The target was a bacterial transcriptional coactivator p15 (PC4) C-terminal domain-containing protein.

Target sequence: MITARVEILKEVFYPFKENGYTLCFQYCTYCFSNNTQQNGYRFIWRRPDGTLQAARGQARIPSVSVLLELVAKALQEGWGANINELSFEDAEEIETET

Starting antibody Fv, each chain numbered sequentially: VH: QVQLQESGPGLVAPSQSLSITCTVSGFSLTSYAVNWVRQPPGKGLEWLGMITLDGRPLYNSALKSRLSISKDNSKSQVFLKMNSLHTDDTARYYCARPPSSEGGYWGQGTTLTVSS VL: DIVLTQSPASLSASVGETVTITCRASGNVFKVVAWYQQKQGKSPQLLVYYADDLGDGVPSRFSGSGSGTQYSLKINSLQPDDFGSYYCQHGYGHQRTFGGGTKLEIK

Predicted starting complex, target first:
């Protein structure tokens, strides 16, 4: 099966003082074992010791408010219309142009 | 060391077009967005637009019809173009990285005067 | 688009006093607010990002706070070097609007 290694390009984060965990939103390059690459975004938890929680690539998001703050930080840092790519609007718009 | 430097024409006649170049060093335009901001003499800051990491421009909605922002990643340059200039467009024009935990970096700005 | 209303427009205070500048947004900006200081003839300098995170090298007498639609910059124990103009900016959505600015004069 194809496997992937992830390189982190950009990160924004939301720390939780209660337990020392941090929810991260990351812009990444996914480097696949077939020598191809794709850029993408993920949510991932960082443990209090600074290590990432692999959780099979799944992260529970505790609230919509936390989600929106992380996305807003990414927009301020100019991750650009990549937020719109979560909806795939740009791909559809390109297909309807002639 | 992170640096941004604006260069532009200085003086332009009304109804003409403006082109300003922001040359950056110490970081890659594939890793950081760049804002354009202007400040008329004696007045406040006005955001003009941004070029994102993936090369998509965002514009101040009031100015969108007159603005074009683009970049050349390999030359480390960001371009601002504005058409149909008015005397009200007289200002100091800045390029800047967005604020983050890595800091806030601004160019020194370049003055544009729109006059006959 | 979200409008920032910054107040006061001008402020006069003595060295050693504490002042607060406010920035009200017409809609939630999710703490994506920056504060800048601009001295006469200079480029803006970052003070605060993400509403309450202090920029690198910024004196701890500066602090930011707020959430939702209301944000503040507080300057404790004013120094002569704090004279200048202050701007808030939000970065939520597809706009990066500045507040109208506050001119701080030291008596």
């Amino acid at each position: 099966m194809i496997t992937a290694r992830v390189e982190i390009l950009k990160e924004v984060f939301y720390p939780f003082k209660e337990n020392g965990y941090t929810l991260c939103f990351q812009y990444c390059t996914y480097c696949f074992s077939n020598n191809t690459q794709q850029n993408g975004y993920r949510f991932i938890w960082r443990r209090p010791d600074g290590t990432l929680q692999a959780a099979r690539g799944q992260a529970r998001i505790p609230s919509v408010s936390v989600l929106l703050e992380l996305v807003a930080k990414a927009l301020q840092e100019g991750w650009g219309a990549n937020i719109n790519e979560l909806s795939f609007e740009d791909a559809e718009e390109i297909e309807t142009e002639t | 060391q992170v640096q941004l430097q604006e260069s532009g024409p200085g003086l332009v006649a009304p109804s003409q077009s403006l082109s300003i170049t922001c040359t950056v060093s110490g970081f890659s335009l594939t890793s950081y967005a760049v804002n354009w901001v202007r400040q008329p003499p004696g007045k406040g800051l006005e955001w003009l637009g941004m070029i994102t990491l993936d090369g998509r421009p965002l514009y101040n909605s009031a100015l969108k019809s007159r603005l074009s922002i683009s970049k050349d990643n390999s030359k480390s340059q960001v371009f601002l173009k504005m058409n149909s200039l008015h005397t009200d467009d007289t200002a100091r024009y800045y390029c800047a990285r967005p604020p983050s935990s890595e800091g806030g970096y601004w160019g020194q700005g370049t003055t544009l005067t729109v006059s006959s | 688009d979200i409008v920032l209303t910054q107040s006061p427009a001008s402020l006069s205070a003595s060295v050693g006093e504490t002042v607060t500048i406010t920035c009200r947004a017409s809609g939630n900006v999710f703490k994506v607010v920056a504060w800048y200081q601009q001295k006469q003839g200079k480029s803006p300098q970052l003070l605060v990002y993400y509403a309450d995170d202090l920029g690198d090298g910024v004196p701890s007498r500066f602090s930011g706070s707020g959430s939702g639609t209301q944000y503040s910059l507080k300057i404790n124990s004013l120094q002569p070097d704090d004279f200048g103009s202050y701007y808030c900016q939000h970065g939520y959505g597809h706009q990066r609007t500045f507040g109208g600015g506050t001119k701080l004069e030291i008596k």

All structures and outcomes here are a model's predictions, plausible but untested by experiment.

## Design 1

Heavy R56K + light Y50F shortened a positive side chain in CDR-H2 and removed a hydroxyl in CDR-L2. The starting baseline had no reliable placement on the target, so the old contacts were unknown. This binder matched the baseline in predicted binding. Its placement remained uncertain, and neither mutation was kept.

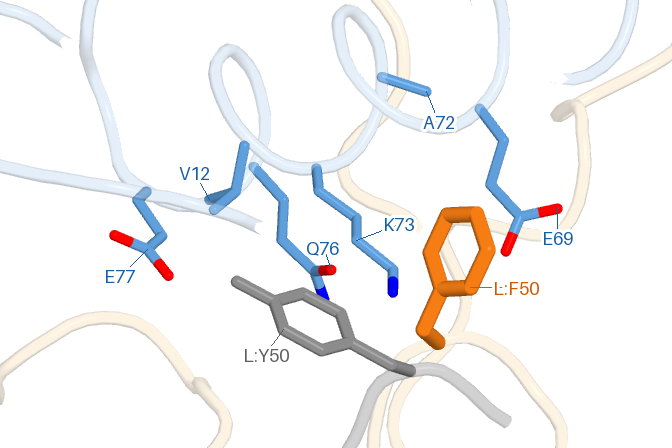
Light Y50F near target K73, Q76 and E77, with the old side chain gray, the new one orange and target residues blue. Dashes in these pictures mark polar contacts in a single prediction; some don't hold up in repeat predictions, and the text doesn't count them.

## Design 2

Heavy A33G + light H94R removed a methyl from CDR-H1 and added positive charge to CDR-L3, at positions without known partners. Predicted binding was weaker. No dependable interface emerged to explain why.

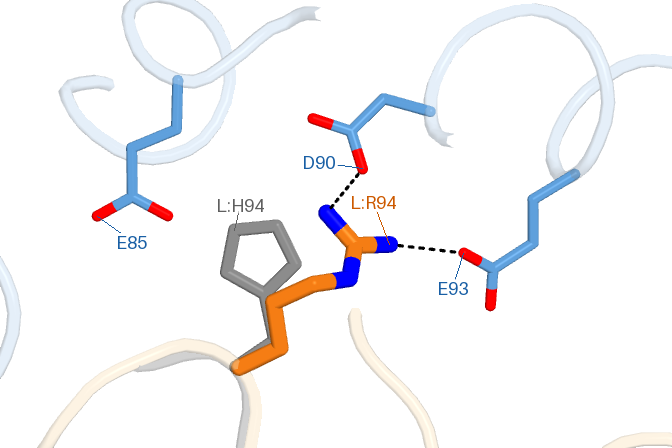
Light H94R with target E85, D90 and E93, the old binder overlaid on the new pose.

## Design 3

Light F30G + light G91H took a ring from CDR-L1 and added one to CDR-L3, again with the old contacts unknown. Binding dropped, per the model. Exchanging glycines alters loop flexibility, but the docking was too doubtful to establish a cause.

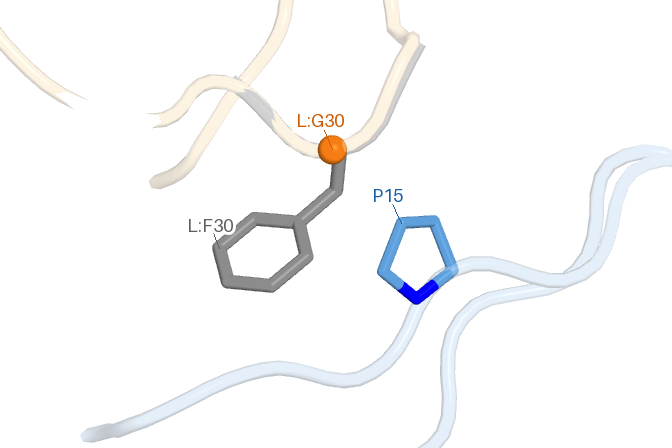
Light F30G with target P15, the old binder overlaid on the new pose.

## Design 4

Heavy T52L + heavy L53T swapped two CDR-H2 neighbors whose partners were undefined. I read the prediction as a loss for binding. Composition was unchanged, so the order apparently mattered, though no trustworthy contacts showed how.

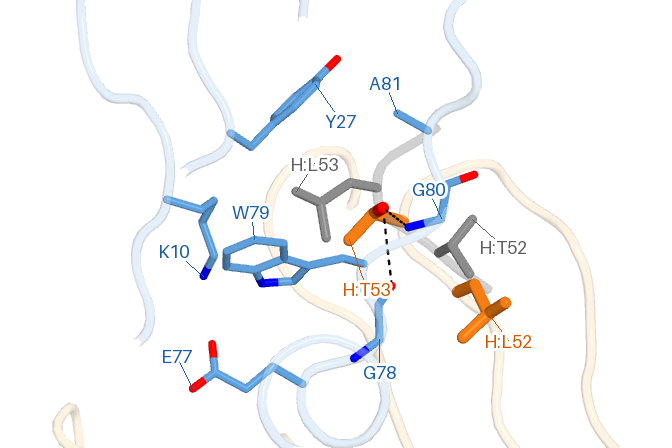
Heavy T52L + heavy L53T near target Y27, G78 and W79.

## Design 5

Heavy A33Y + light V33Y + light Y50E put rings at two small positions and an acid in place of a tyrosine, none with established contacts. This binder underperformed the baseline in the model. Its position stayed unresolved, as did the reason.

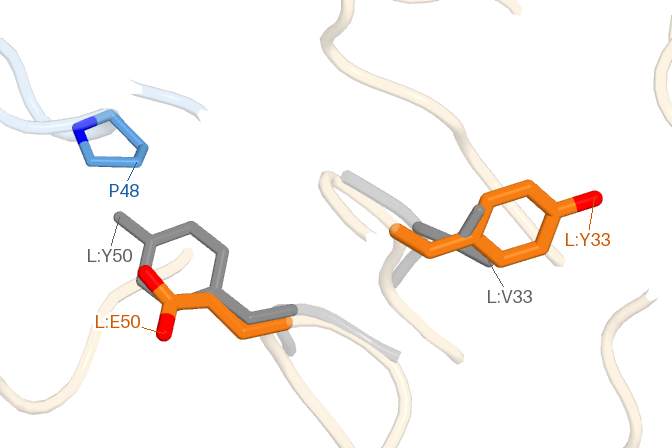
Light Y50E + light V33Y with target P48, the old binder overlaid on the new pose.

## Design 6

Heavy A33G + heavy L53D stripped nonpolar surface from two residues with no assigned partners. Computed binding was weaker. No credible complex explained the decline, and the starting antibody remained the baseline.

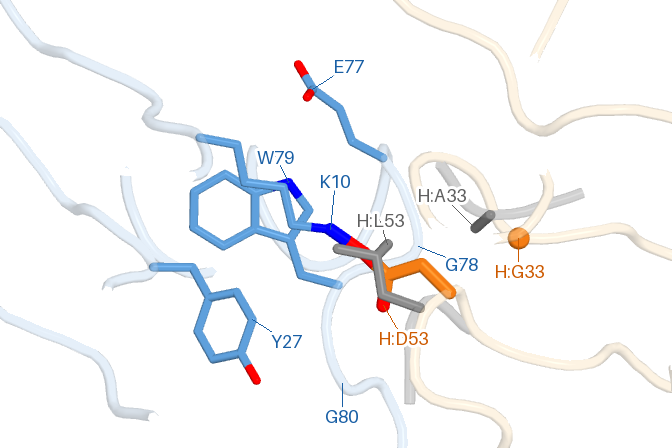
Heavy A33G + heavy L53D near target Y27, E77 and G78.

## Design 7

Light R96H replaced a long, charged CDR-L3 side chain, its contacts unknown, with a compact ring. Binding rose sharply, per the model, and this became the baseline.

The antibody now docked convincingly, with light H96 against Q76 on a target helix. Histidine is shorter and mostly neutral, so it probably fitted where arginine was too long or costly to bury.

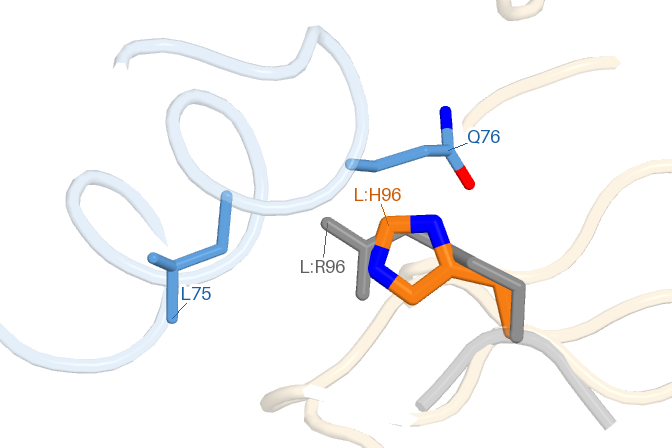
Light R96H beside target L75 and Q76.

## Design 8

Heavy D54T + light F30V altered two separate patches. Heavy D54 had rested on target loop residues G80 and N82, and light F30 on target helix residues L68 and E69. I took the computed result as a large loss. The docking became unreliable. Valine may have reached the helix poorly, but either mutation could have been responsible.

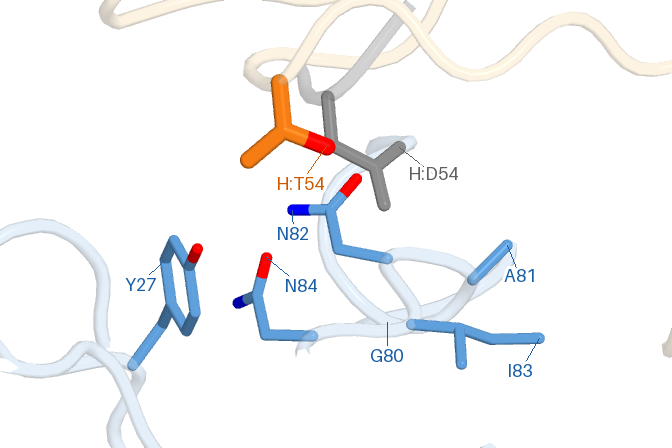
Heavy D54T near target G80, A81 and N82.

## Design 9

Heavy A33N + light Y50W enlarged two contact residues. Heavy A33 had touched target G78, while light Y50 lay against target K73 and hydrogen-bonded to target E77. This binder fell far below the baseline in predicted binding, and its placement became uncertain. Tryptophan lacks tyrosine's hydroxyl, and asparagine may have crowded the target loop.

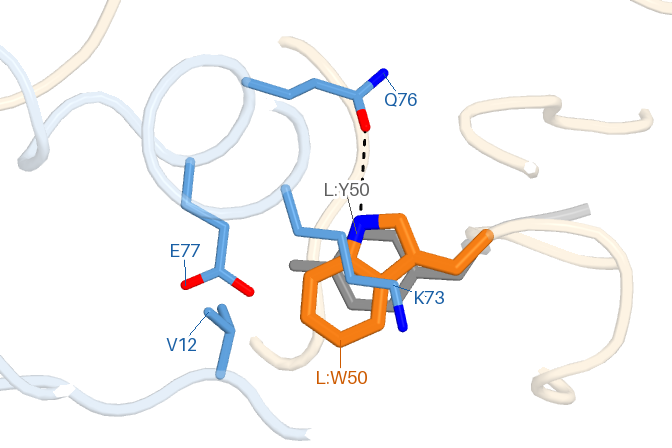
Light Y50W near target K73, Q76 and E77.

## Design 10

Heavy Y32W + heavy A33N + heavy E102R changed the alanine on target G78 and two residues that grazed target K10, including the acid in CDR-H3. Predicted binding was much weaker, with no settled interface. Arginine could have repelled the lysine, although the shared A33N also made crowding plausible.

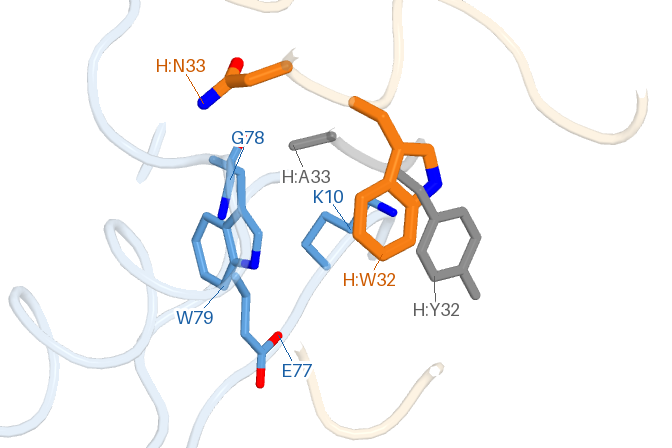
Heavy Y32W + heavy A33N near target K10, E77 and G78.

## Design 11

Heavy S31M + light F30L introduced two aliphatic side chains. Heavy S31 had hydrogen-bonded through its backbone to target K10, and light F30 had covered target L68 and E69. Binding rose, per the model, and both mutations entered the baseline.

Heavy M31 kept the backbone bond and reached target L9, while light L30 met target L68 and A72. Light Y50 gained hydrogen bonds to target Q76 and the K73 backbone, though light V32, G91 and Y92 lost helix contacts. Better nonpolar packing was a likely benefit, from either mutation or both.

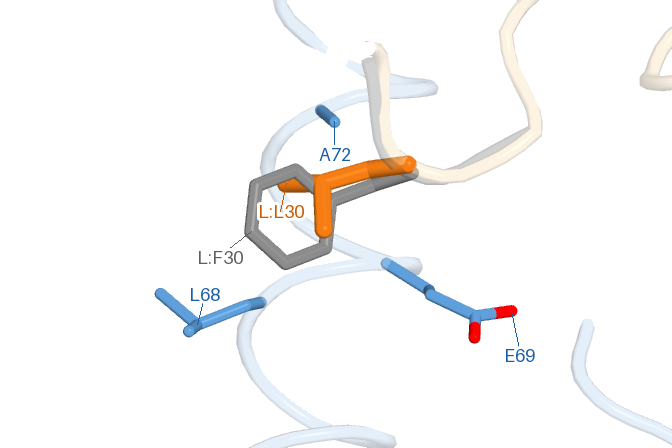
Light F30L beside target L68, E69 and A72.

## Design 12

Heavy M50Y + heavy D54T + light Y50N changed a methionine on target G78, an aspartate skimming target G80 to N82, and the tyrosine bonded to target K73, Q76 and E77. I saw a large predicted loss here. The model could no longer place the antibody reliably. Asparagine was probably too short to reproduce the tyrosine's network, though the other mutations may have contributed.

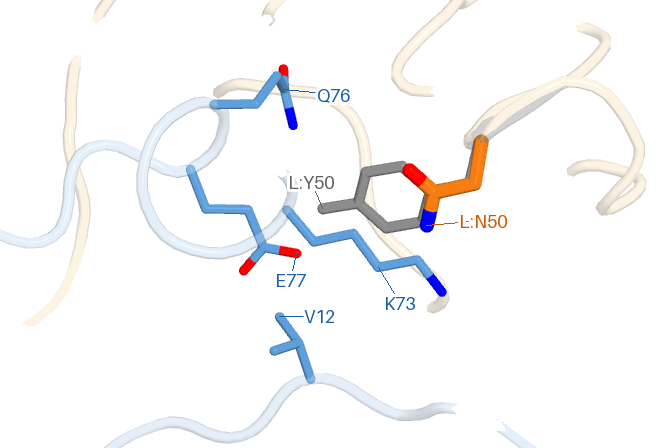
Light Y50N with target K73, Q76 and E77, the variant overlaid on the earlier pose.

## Design 13

Heavy M31S + heavy A33G + light L30F reversed design 11 and trimmed the alanine on target G78. Heavy M31 had contacted target L9 and K10, and light L30 target L68 and A72. This binder badly underperformed the baseline in the model.

Heavy G33 formed a backbone hydrogen bond with target E77, but the contact with target L9 disappeared, as did a salt bridge between heavy E102 and target K10. The extra bond apparently could not compensate.

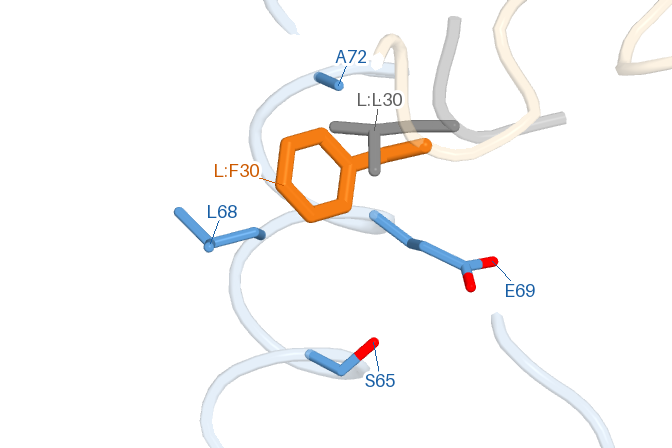
Light L30F beside target L68, E69 and A72.

## Design 14

Light D53N neutralized a CDR-L2 residue with no persistent target contact. Predicted binding was about the same, and the baseline stood. The asparagine found no stable partner either, which probably explained why the charge mattered little.

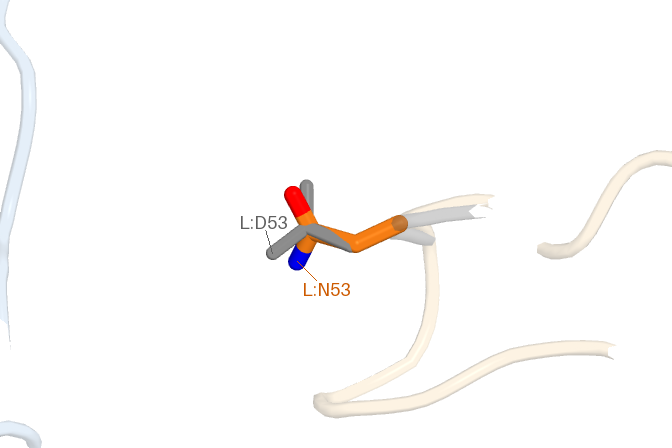
Light D53N, the old binder overlaid on the new pose, with no target residue close enough to draw.

## Design 15

Heavy E102Y + light K31N + light D53N removed three charges. Heavy E102 had formed a salt bridge with target K10, light K31 had brushed target E69, and light D53 had lacked a partner. Binding rose, per the model, making this the baseline.

Heavy Y102 lay against target K10 and hydrogen-bonded to the target E11 backbone. Light N31 hydrogen-bonded to target E69, and heavy S101 met target F13, which light N53 only grazed. Some heavy-chain contacts with target G78 and W79 were lost. Since D53N alone had changed little, the other two mutations probably mattered more, with close packing and hydrogen bonds outweighing charge pairing.

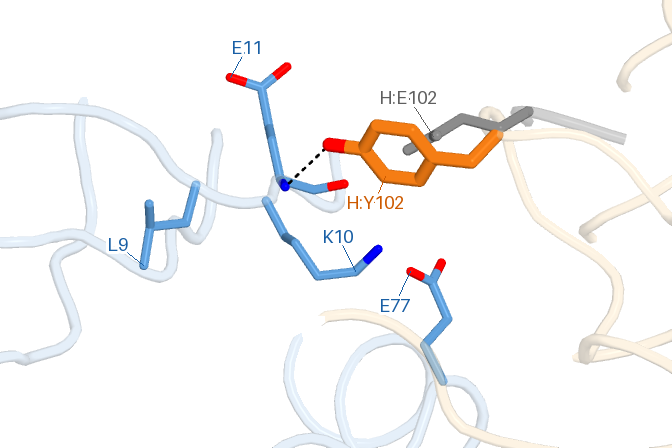
Heavy E102Y beside target L9, K10 and E11.

## Design 16

Heavy R56K + heavy P99I + light L30V changed an arginine grazing target N82, a proline touching and backbone-bonded to target Q76, and the leucine now on target L68 and E69. I judged this a large predicted loss.

The antibody shifted. Heavy K56 had no lasting partner, heavy I99 merely brushed target Q76, and light V30 no longer reached target L68. Proline's rigidity may have shaped CDR-H3, and valine again looked too short.

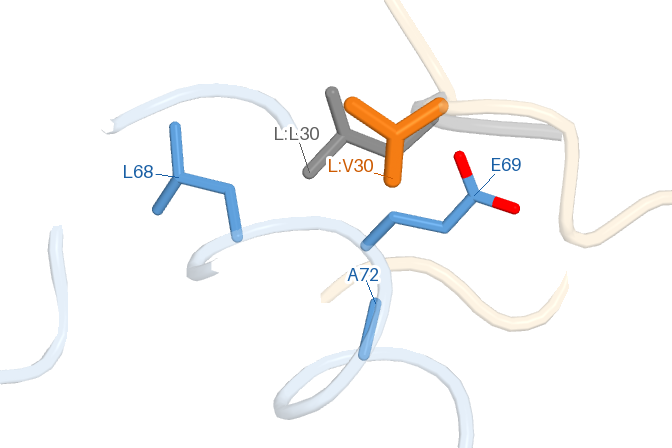
Light L30V with target L68, E69 and A72, the old binder overlaid on the new pose.

## Design 17

Heavy Y102D + light V32A shrank the tyrosine on target K10 and E11 and a valine on target A72 and Q76. This binder fell far short of the baseline in predicted binding.

Heavy D102 formed a salt bridge with target K10, and light A32 kept both partners. However, the bonds to target E11 and from heavy P99 to target Q76 vanished. Smaller side chains probably filled the interface less well.

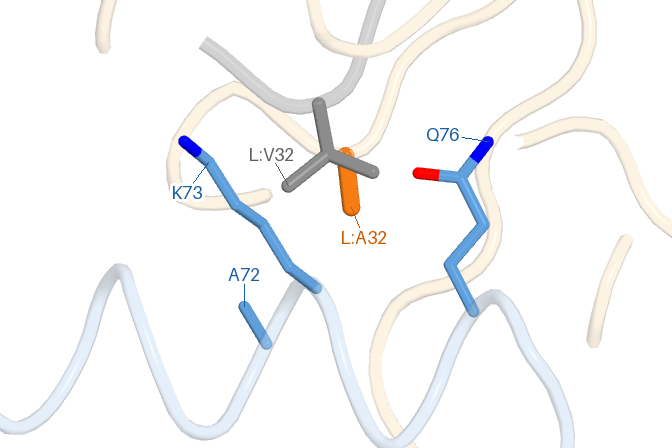
Light V32A beside target A72, K73 and Q76.

## Design 18

Heavy L53N + heavy R56N + heavy Y102E changed the leucine on target Y27 and G78, the arginine near target N82, and the tyrosine on target K10 and E11. Computed binding was weaker, and the baseline stood.

Heavy N53 kept the backbone bond to target G78, touched target W79 and bonded to the target G80 backbone, but left target Y27. Heavy N56 had no regular partner, and heavy E102 restored the salt bridge. These polar gains apparently did not repay the lost leucine and tyrosine contacts.

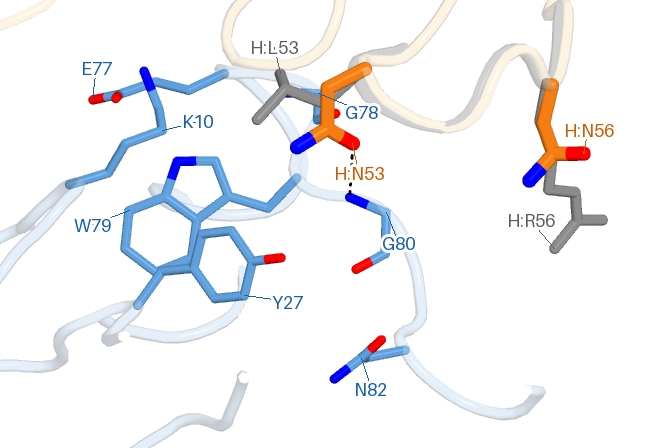
Heavy L53N + heavy R56N near target Y27, G78, W79 and N82.

## What the predictions favored

Design 15 was the best overall, with a confidently modelled interface and far stronger predicted binding than the start. It carried heavy S31M + E102Y and light F30L + K31N + D53N + R96H.

Final sequence: VH: QVQLQESGPGLVAPSQSLSITCTVSGFSLTMYAVNWVRQPPGKGLEWLGMITLDGRPLYNSALKSRLSISKDNSKSQVFLKMNSLHTDDTARYYCARPPSSYGGYWGQGTTLTVSS VL: DIVLTQSPASLSASVGETVTITCRASGNVLNVVAWYQQKQGKSPQLLVYYADNLGDGVPSRFSGSGSGTQYSLKINSLQPDDFGSYYCQHGYGHQHTFGGGTKLEIK

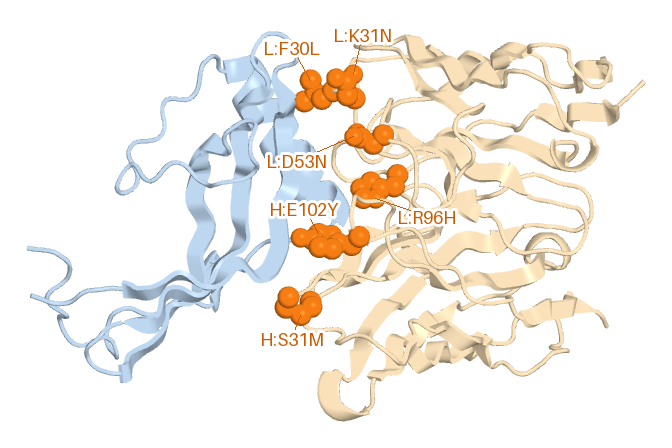
The final complex, with the target pale blue, the binder pale orange and the mutated side chains as orange spheres.

Along the target helix from L68 to E77, the predictions favored a compact histidine at light 96 against Q76, the only gain traced to one mutation. They also favored leucine at light 30, a hydrogen-bonding amide at light 31, valine at light 32, and tyrosine at light 50, whose ring and hydroxyl engaged the helix together. Heavy P99 added a backbone bond to target Q76.

The target strand from L9 to E11 suited long or aromatic side chains, namely methionine at heavy 31 and tyrosine at heavy 102. Around target G78 and Y27, the model favored retaining heavy M50, T52 and L53, with alanine at heavy 33.

The predictions argued against arginine at light 96. More tentatively, because these mutations came in combinations, they disfavored shortening light 30, putting charge at heavy 102, and replacing heavy A33, D54 or P99.